# Designing a minibinder against a Bacteroidota nucleotidyl transferase domain protein

Our target is a polymerase nucleotidyl transferase domain-containing protein from Bacteroidota.

Here is the target sequence: MSRQEVEHIILNFLKSYNMKRIGIFGSYARNENNQDSDIDILVKFKNTPSLLQLIKIENELSEKLGFKVDLITEGSLKNKRIKEQIKNDLKIIYYA

And here is the minibinder we start from: GEEFEPPLEGSPESREEYRENMRILRILYKNPGQRELFRKLLRKVALAFGFESPDALLAIVEQ

In silico complex, binder last:
Amino acid sequence: MSRQEVEHIILNFLKSYNMKRIGIFGSYARNENNQDSDIDILVKFKNTPSLLQLIKIENELSEKLGFKVDLITEGSLKNKRIKEQIKNDLKIIYYA
Amino acid sequence: GEEFEPPLEGSPESREEYRENMRILRILYKNPGQRELFRKLLRKVALAFGFESPDALLAIVEQ
């Protein structure tokens, strides 16, 4: 599956959840991923779900892609150092 | 015992969110049928609150 196909599936799936922003980061964004890597996705919802609800969405997306997905909301990141690390890799694929 | 403070800039909302997630993690930890959900939530809380690893947070949950 091409990266364009992966990104297309992500966009189409997540747009149904009233998204403001979607980005990909980590090893996938750096082209350093392998078959065991998660696809790291940073999202901003219009109405932020709980972490439990986020895991449900994540599981459904992972099943649709056939890859492990790690779905993280912008508002859940409380640590400045972690935020900076993510921003260094971030590739925005959707703006509302 | 002291409860581990998350490595945050001390927002009251962030501390309350942390406590709620810790409460949920402890409930899930006691339920063997929820192992996958437990592991996923553990990872997300660890990342969100700046823990070195999910195992570092697990050690706190097991207290």
């Amino acid at each position: 599956m091409s990266r364009q196909e992966v990104e297309h599936i992500i966009l189409n799936f997540l747009k149904s959840y009233n998204m403001k922003r979607i980005g990909i980061f980590g090893s996938y964004a750096r082209n350093e991923n392998n078959q065991d890597s998660d696809i790291d996705i940073l999202v901003k919802f219009k109405n932020t779900p709980s972490l439990l609800q986020l895991i449900k969405i994540e599981n459904e997306l992972s099943e649709k892609l056939g890859f492990k997905v790690d779905l993280i909301t912008e508002g859940s990141l409380k640590n400045k150092r972690i935020k900076e690390q993510i921003k260094n890799d971030l590739k925005i694929i959707y703006y509302a | 015992g002291e409860e581990f403070e998350p490595p945050l800039e001390g927002s009251p909302e962030s501390r309350e969110e942390y406590r709620e997630n810790m409460r949920i993690l402890r409930i899930l930890y006691k339920n063997p049928g929820q192992r996958e959900l437990f592991r996923k939530l553990l990872r997300k809380v660890a990342l969100a609150f700046g823990f070195e690893s999910p195992d570092a947070l697990l050690a706190i949950v097991e207290q």

Every structure and binding effect we discuss is a computed prediction, and nothing has been measured.

## 1. L8T

We begin with L8T, in a binder loop, and it is predicted to weaken binding relative to the parent, meaning our best design so far. Binder Leu8 has no consistent contact with the target, yet with the smaller, more polar threonine the complex cannot be modelled reliably. The contacts don't explain this, and we keep leucine.

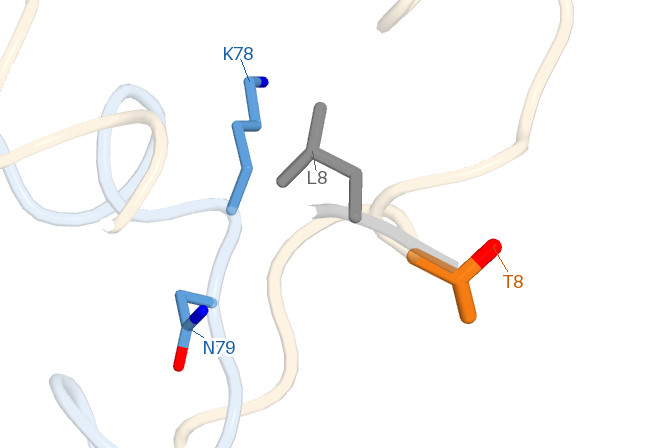
L8T near target Lys78 and Asn79, with the variant laid onto the parent's pose, the old side chain in gray, the new one in orange and target residues in blue. Throughout, dashed lines are the polar contacts of just the one model drawn; a bond that most other predictions lack is treated as absent in the text.

## 2. V45R

Moving to the binder's second helix, we try V45R, and predicted binding weakens. Val45 only grazes target Leu51, and the variant has no dependable placement. A long, charged arginine probably sits poorly beside that hydrophobic residue, so valine stays.

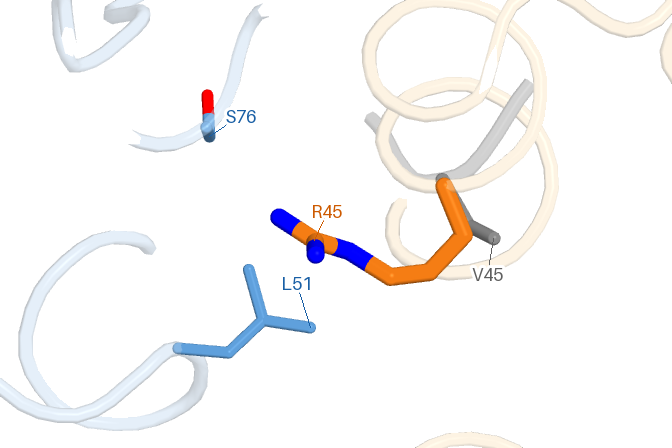
V45R beside target Leu51 and Ser76.

## 3. K44W

Next door, K44W is predicted to weaken binding severely. Consider what binder Lys44 does in the parent. It packs against target Leu54 and Ile55, forms salt bridges with target Glu58 and Asp70, and hydrogen-bonds to the backbone of target Leu71. Lysine suits such a site because it has a greasy stem and a charged tip. Tryptophan brings bulk without charge, which may be why no convincing pose emerges. We keep lysine.

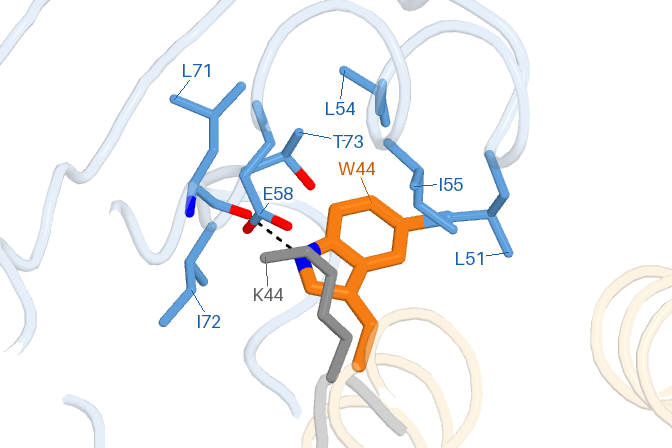
K44W among target Leu51, Leu54, Ile55, Glu58 and Leu71.

## 4. L41F

L41F, also in the second helix, leaves predicted binding about the same. Binder Leu41 rests against target Leu51 and Ile55; phenylalanine keeps both and also reaches target Leu52. This hydrophobic patch seems to have room for a ring, but the added contact brings no clear benefit, and the parent is unchanged.

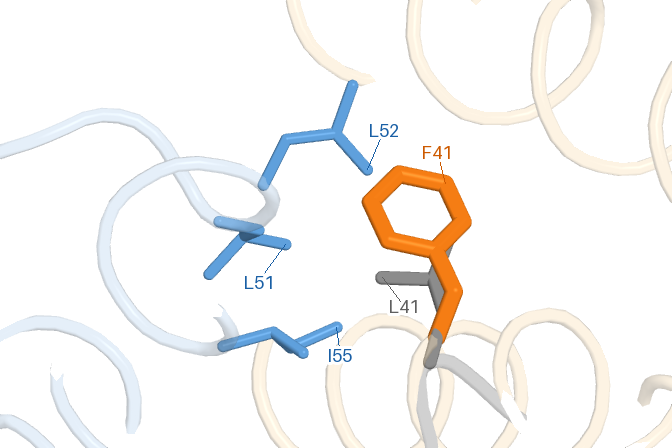
L41F with target Leu51, Leu52 and Ile55.

## 5. K44N

With K44N, predicted binding falls sharply, and the binder's placement becomes uncertain. Asparagine can donate hydrogen bonds, but it is short and neutral. It presumably can neither span target Leu54 and Ile55 nor replace the salt bridges to target Glu58 and Asp70. We set it aside.

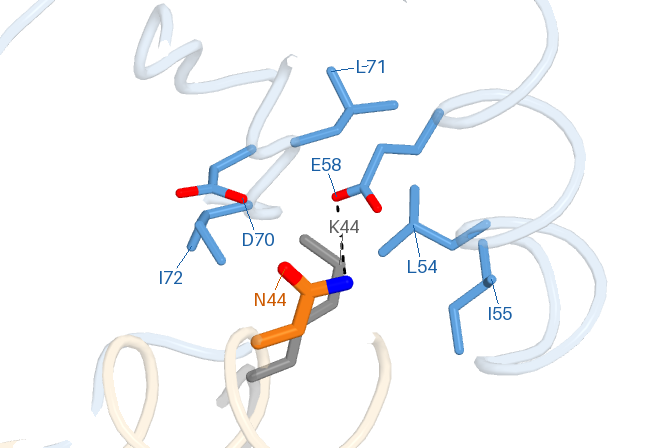
K44N with target Leu54, Ile55, Glu58, Asp70 and Leu71.

## 6. K44Y

What about K44Y? It is predicted to weaken binding greatly. Tyrosine offers a nonpolar body and a polar tip, but its ring is rigid and its hydroxyl neutral, a likely mismatch for the target's acidic pair. We have no trustworthy pose to check that against, and lysine remains.

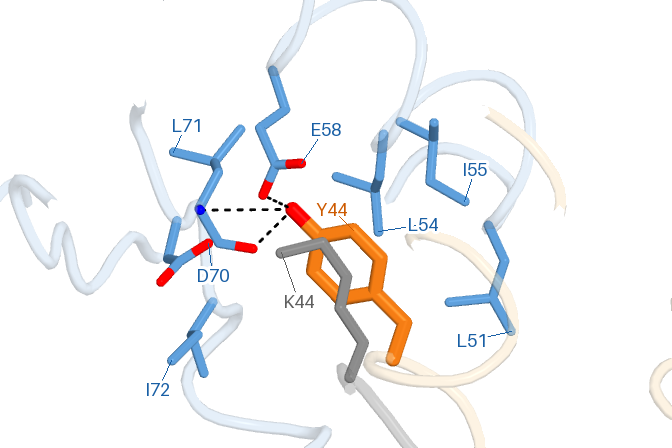
K44Y amid target Leu54, Ile55, Glu58, Asp70 and Leu71.

## 7. K44Q

The substitution K44Q is predicted to weaken binding, though less drastically than the earlier replacements here. Glutamine is flexible and longer than asparagine, so it may imitate lysine's stem better. It still offers no charge to target Glu58 and Asp70, and its own contacts are unresolved. We stay with the parent.

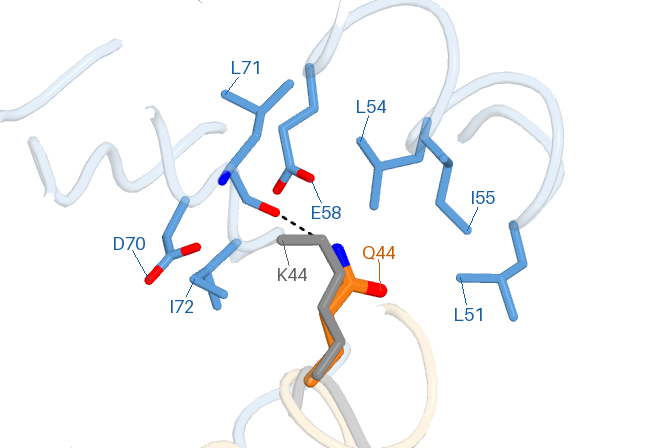
K44Q near target Leu54, Ile55, Glu58, Asp70 and Leu71.

## 8. P7V, L37F and K44R

This step combines P7V, L37F and K44R, and together they are predicted to weaken binding. In the parent, binder Pro7 lies in a loop without a regular partner, while binder Leu37, in the second helix, leans on target Leu52 and Ile55. Arginine preserves the charge of binder Lys44 but changes its shape. With simultaneous changes and an uncertain complex, we can't assign blame from this step. None is carried forward.

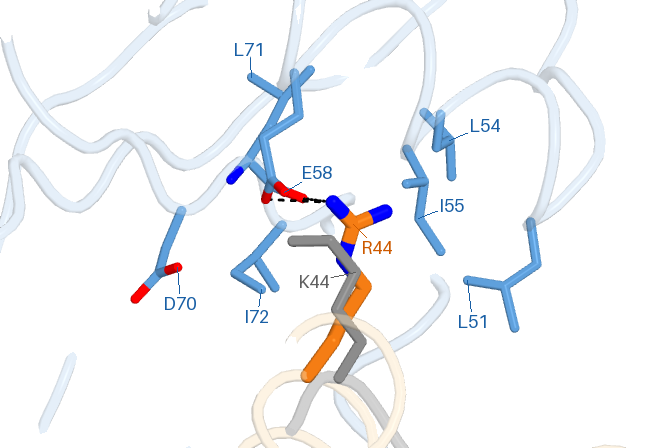
K44R from the combined substitutions, with target Leu54, Ile55, Glu58, Asp70 and Leu71.

## 9. L37A

Trimming a side chain with L37A weakens predicted binding. Binder Leu37 covers target Leu52 and Ile55, and alanine's methyl group is probably too short to do that job. This is an inference, since the variant can't be placed with confidence. Leucine stays.

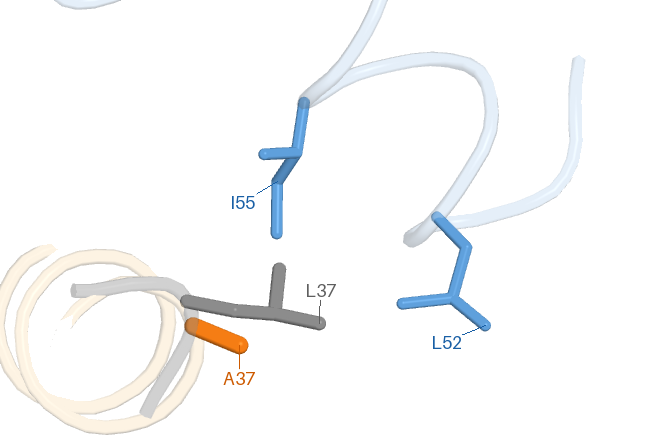
L37A opposite target Leu52 and Ile55.

## 10. K40Y

One helical turn along, K40Y is predicted to weaken binding. Binder Lys40 lies against target Ile55 and hydrogen-bonds to target Asn59. A stiff tyrosine may struggle to do both at once, although the modelled complex is too uncertain to tell us. We retain lysine.

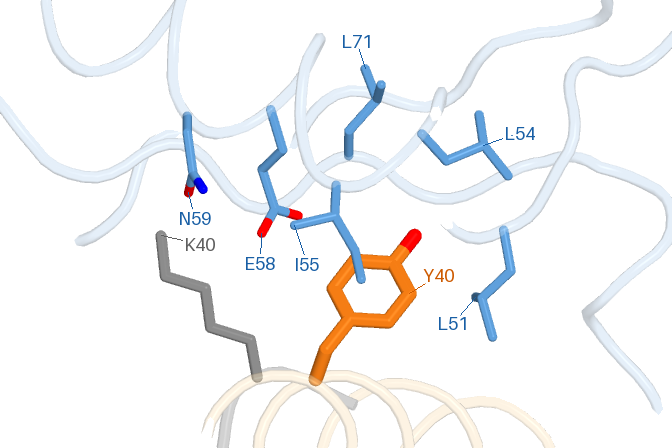
K40Y with target Ile55, Glu58, Asn59 and their neighbours.

## 11. K44R

Now we take K44R alone, and the prediction is weaker binding, with no well-defined pose. Positive charge is apparently not enough: arginine's broad, flat end may fit poorly where lysine's compact tip meets target Glu58, Asp70 and the Leu71 backbone. This substitution could account for step 8, though that doesn't clear its companions. The parent stands.

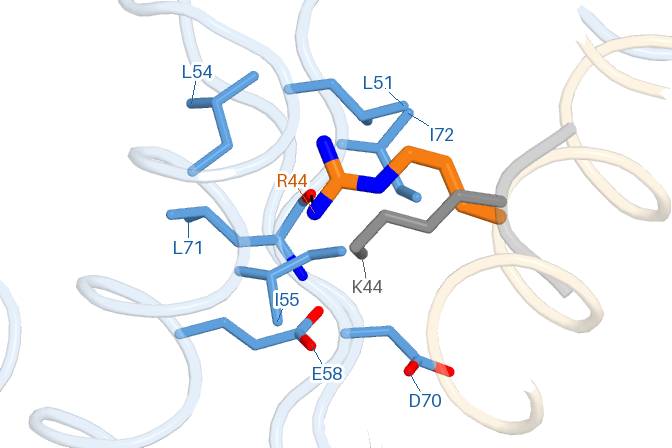
K44R alone, among target Leu54, Ile55, Glu58, Asp70 and Leu71.

## 12. K40L

Predicted binding weakens with K40L. Leucine could in principle still pack against target Ile55, but its side chain cannot hydrogen-bond to target Asn59. We get no reliable structure, but both replacements of binder Lys40 suggest that its flexible reach and charged tip are useful. We keep the starting design.

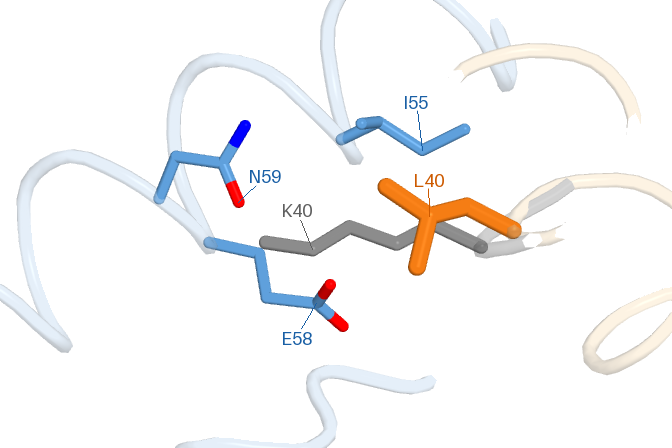
K40L beside target Ile55, Glu58 and Asn59.

## 13. N21Y

We turn to the binder's first helix, where N21Y is predicted to strengthen binding greatly. Binder Asn21 hardly reaches target Leu51. Tyrosine packs against that leucine and hydrogen-bonds to its backbone, so the ring and hydroxyl appear to serve both the nonpolar and polar parts of one residue.

Notice that the whole pose shifts, too. Binder Glu52 gains a hydrogen bond to target Asn79 and a salt bridge with target Arg81. Meanwhile, binder Ile24 loses its packing against target Leu52, as does binder Leu41 against target Leu51. Some of the benefit may therefore come from the rearrangement. This variant becomes the parent.

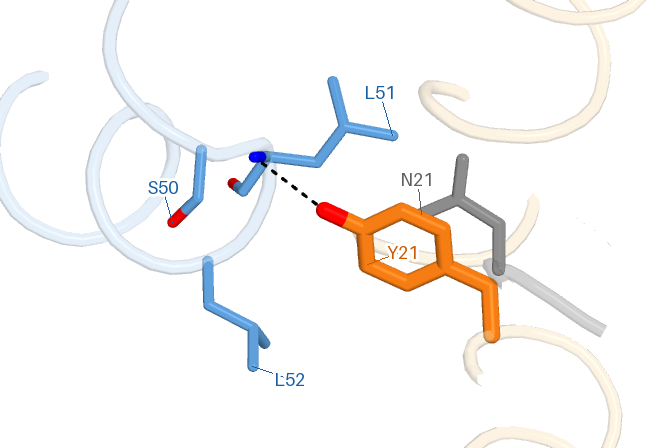
N21Y alongside target Ser50, Leu51 and Leu52.

## 14. E52V

E52V, in a loop of the new parent, is predicted to weaken binding. Where binder Glu52 engages target Asn79 and Arg81, valine finds no lasting contact. Its short, nonpolar side chain can form neither the hydrogen bond nor the salt bridge, which suggests that those recently gained interactions contribute. Glutamate stays.

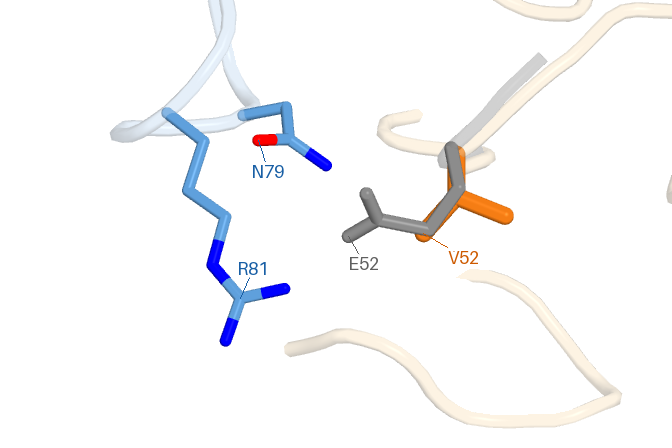
E52V facing target Asn79 and Arg81.

## 15. Y21L

Y21L brings a large drop in predicted binding. Binder Tyr21 both packs against target Leu51 and bonds to its backbone, whereas leucine merely brushes it, much as asparagine does. Hydrophobicity alone seems insufficient, though we can't separate the value of tyrosine's ring from that of its hydroxyl. We keep tyrosine.

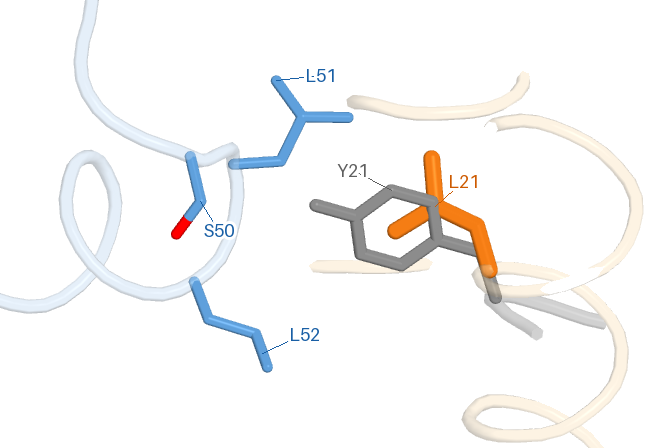
Y21L next to target Ser50, Leu51 and Leu52.

## 16. E13Y

In the loop before the binder's first helix, E13Y is predicted to strengthen binding. Binder Glu13 has no stable partner on the target, but tyrosine hydrogen-bonds to the backbone of target Pro49 and packs against target Leu51. As at binder position 21, it seems to suit a spot where accessible backbone lies beside a hydrophobic side chain.

Elsewhere, binder Pro12 gains packing against target Gly75, and binder Ala48 against target Leu51. We carry E13Y forward alongside N21Y.

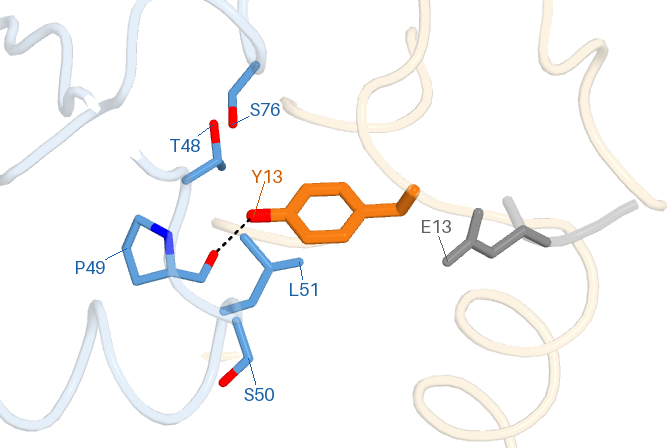
E13Y with target Thr48, Pro49, Ser50, Leu51 and Ser76, the old binder laid onto the new pose.

## 17. P7K, R43K and A56I

Here P7K, R43K and A56I arrive together, and predicted binding strengthens. In the current parent, the backbone of binder Pro7 hydrogen-bonds to target Lys78; the lysine replacing it makes only glancing contact there. In the second helix, binder Lys43 preserves the salt bridge that Arg43 makes with target Asp70. Binder position 56, in the third helix, has no persistent target contact as either alanine or isoleucine.

Binder Leu47 also loses its packing against target Leu77. The contacts don't explain the gain, and we can't credit any single substitution. All three enter the parent.

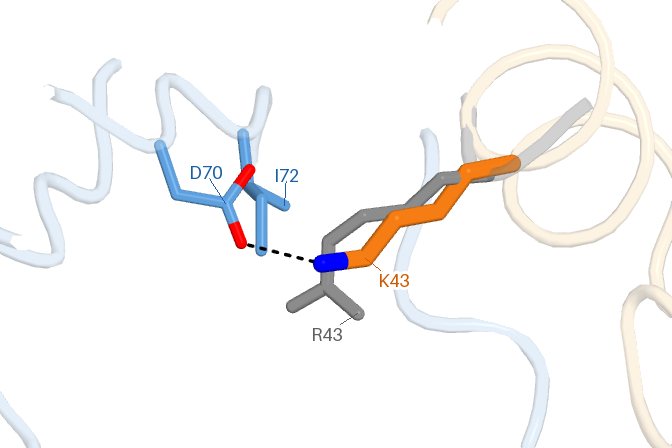
R43K near target Asp70 and Ile72.

## 18. K44R

On this parent, K44R is predicted to weaken binding severely, and this time we have a pose to inspect. Like lysine, arginine packs against target Leu51, Leu54 and Ile55, pairs with target Glu58 and bonds to the backbone of target Leu71. But the salt bridge to target Asp70 is gone.

Farther away, hydrogen bonds disappear between the backbone of binder Glu9 and target Lys78, and between binder Glu52 and target Asn79. A plausible reading is that the larger tip fails to engage both acids and disturbs the wider fit. Lysine stays.

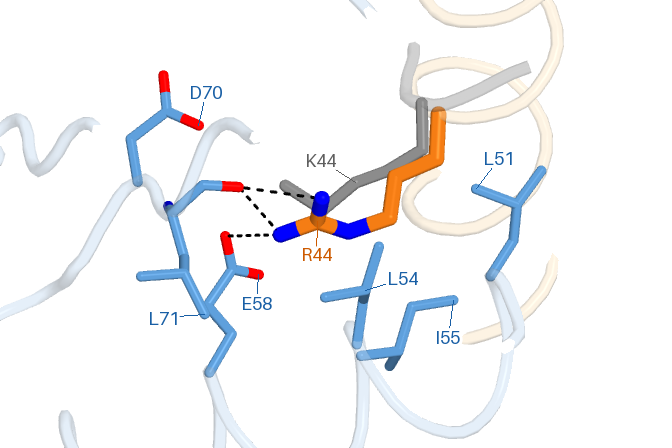
K44R surrounded by target Leu51, Leu54, Ile55, Glu58, Asp70 and Leu71.

## 19. I24A

I24A, in the first helix, makes essentially no difference to predicted binding. Binder Ile24 now only skims target Leu52, and alanine has no steady contact at all. After the shift in step 13, there is apparently little here to lose. We keep the parent.

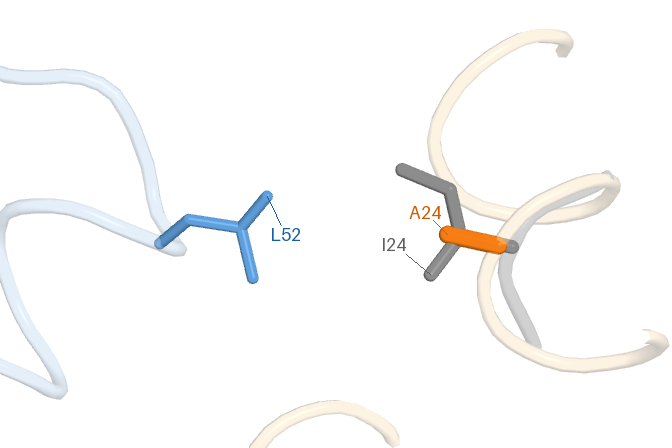
I24A near target Leu52.

## What this target wants from a binder

Our best design overall comes from step 17. It carries P7K, E13Y, N21Y, R43K and A56I, its interface is modelled with confidence, and it is predicted to bind far more strongly than the starting design.

Here is its sequence: GEEFEPKLEGSPYSREEYREYMRILRILYKNPGQRELFRKLLKKVALAFGFESPDILLAIVEQ

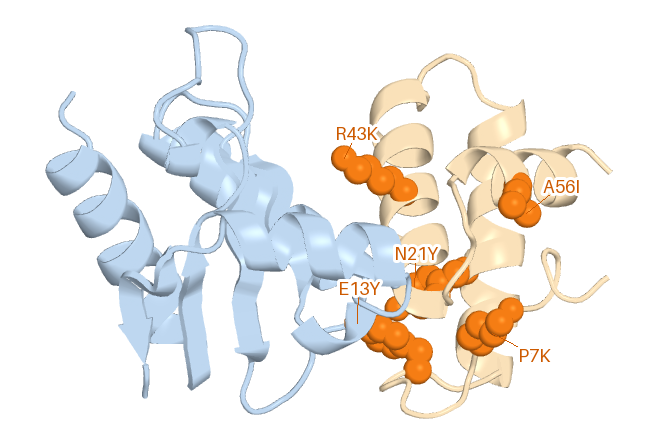
The whole final complex, with the target in pale blue, the binder in pale orange and the side chains that differ from the start as orange spheres.

So what do the predictions favor? First, they favor lysine at binder position 44, with its stem against target Leu51, Leu54 and Ile55 and its tip meeting target Glu58, Asp70 and the Leu71 backbone. Every replacement tried, whether aromatic, amide or arginine, weakens predicted binding.

Second, they favor tyrosines at binder positions 21 and 13, each packing against target Leu51 while hydrogen-bonding to target backbone. Position 21 gives the larger gain, and leucine is no substitute there.

Third, they favor a hydrophobic face on the second helix. Binder Leu37 and Leu41 cover target Ile55, binder Val45 and Ala48 meet target Leu51, and binder Leu47 lies against target Ile72, Ser76 and Ile82, although positions 47 and 48 are never varied. Polar contacts complete the interface: binder Lys40 with target Asn59, binder Lys43 with target Asp70, and binder Glu52 with target Asn79.

On the binder, the predictions tolerate phenylalanine at 41 and alanine at 24 in the parents where we try them. They argue against shrinking Leu37 to alanine, putting arginine at 45, trading Lys40 for tyrosine or leucine, and replacing Glu52 with valine. They also disfavor threonine at 8, a reminder that a residue can matter even without a steady contact to the target.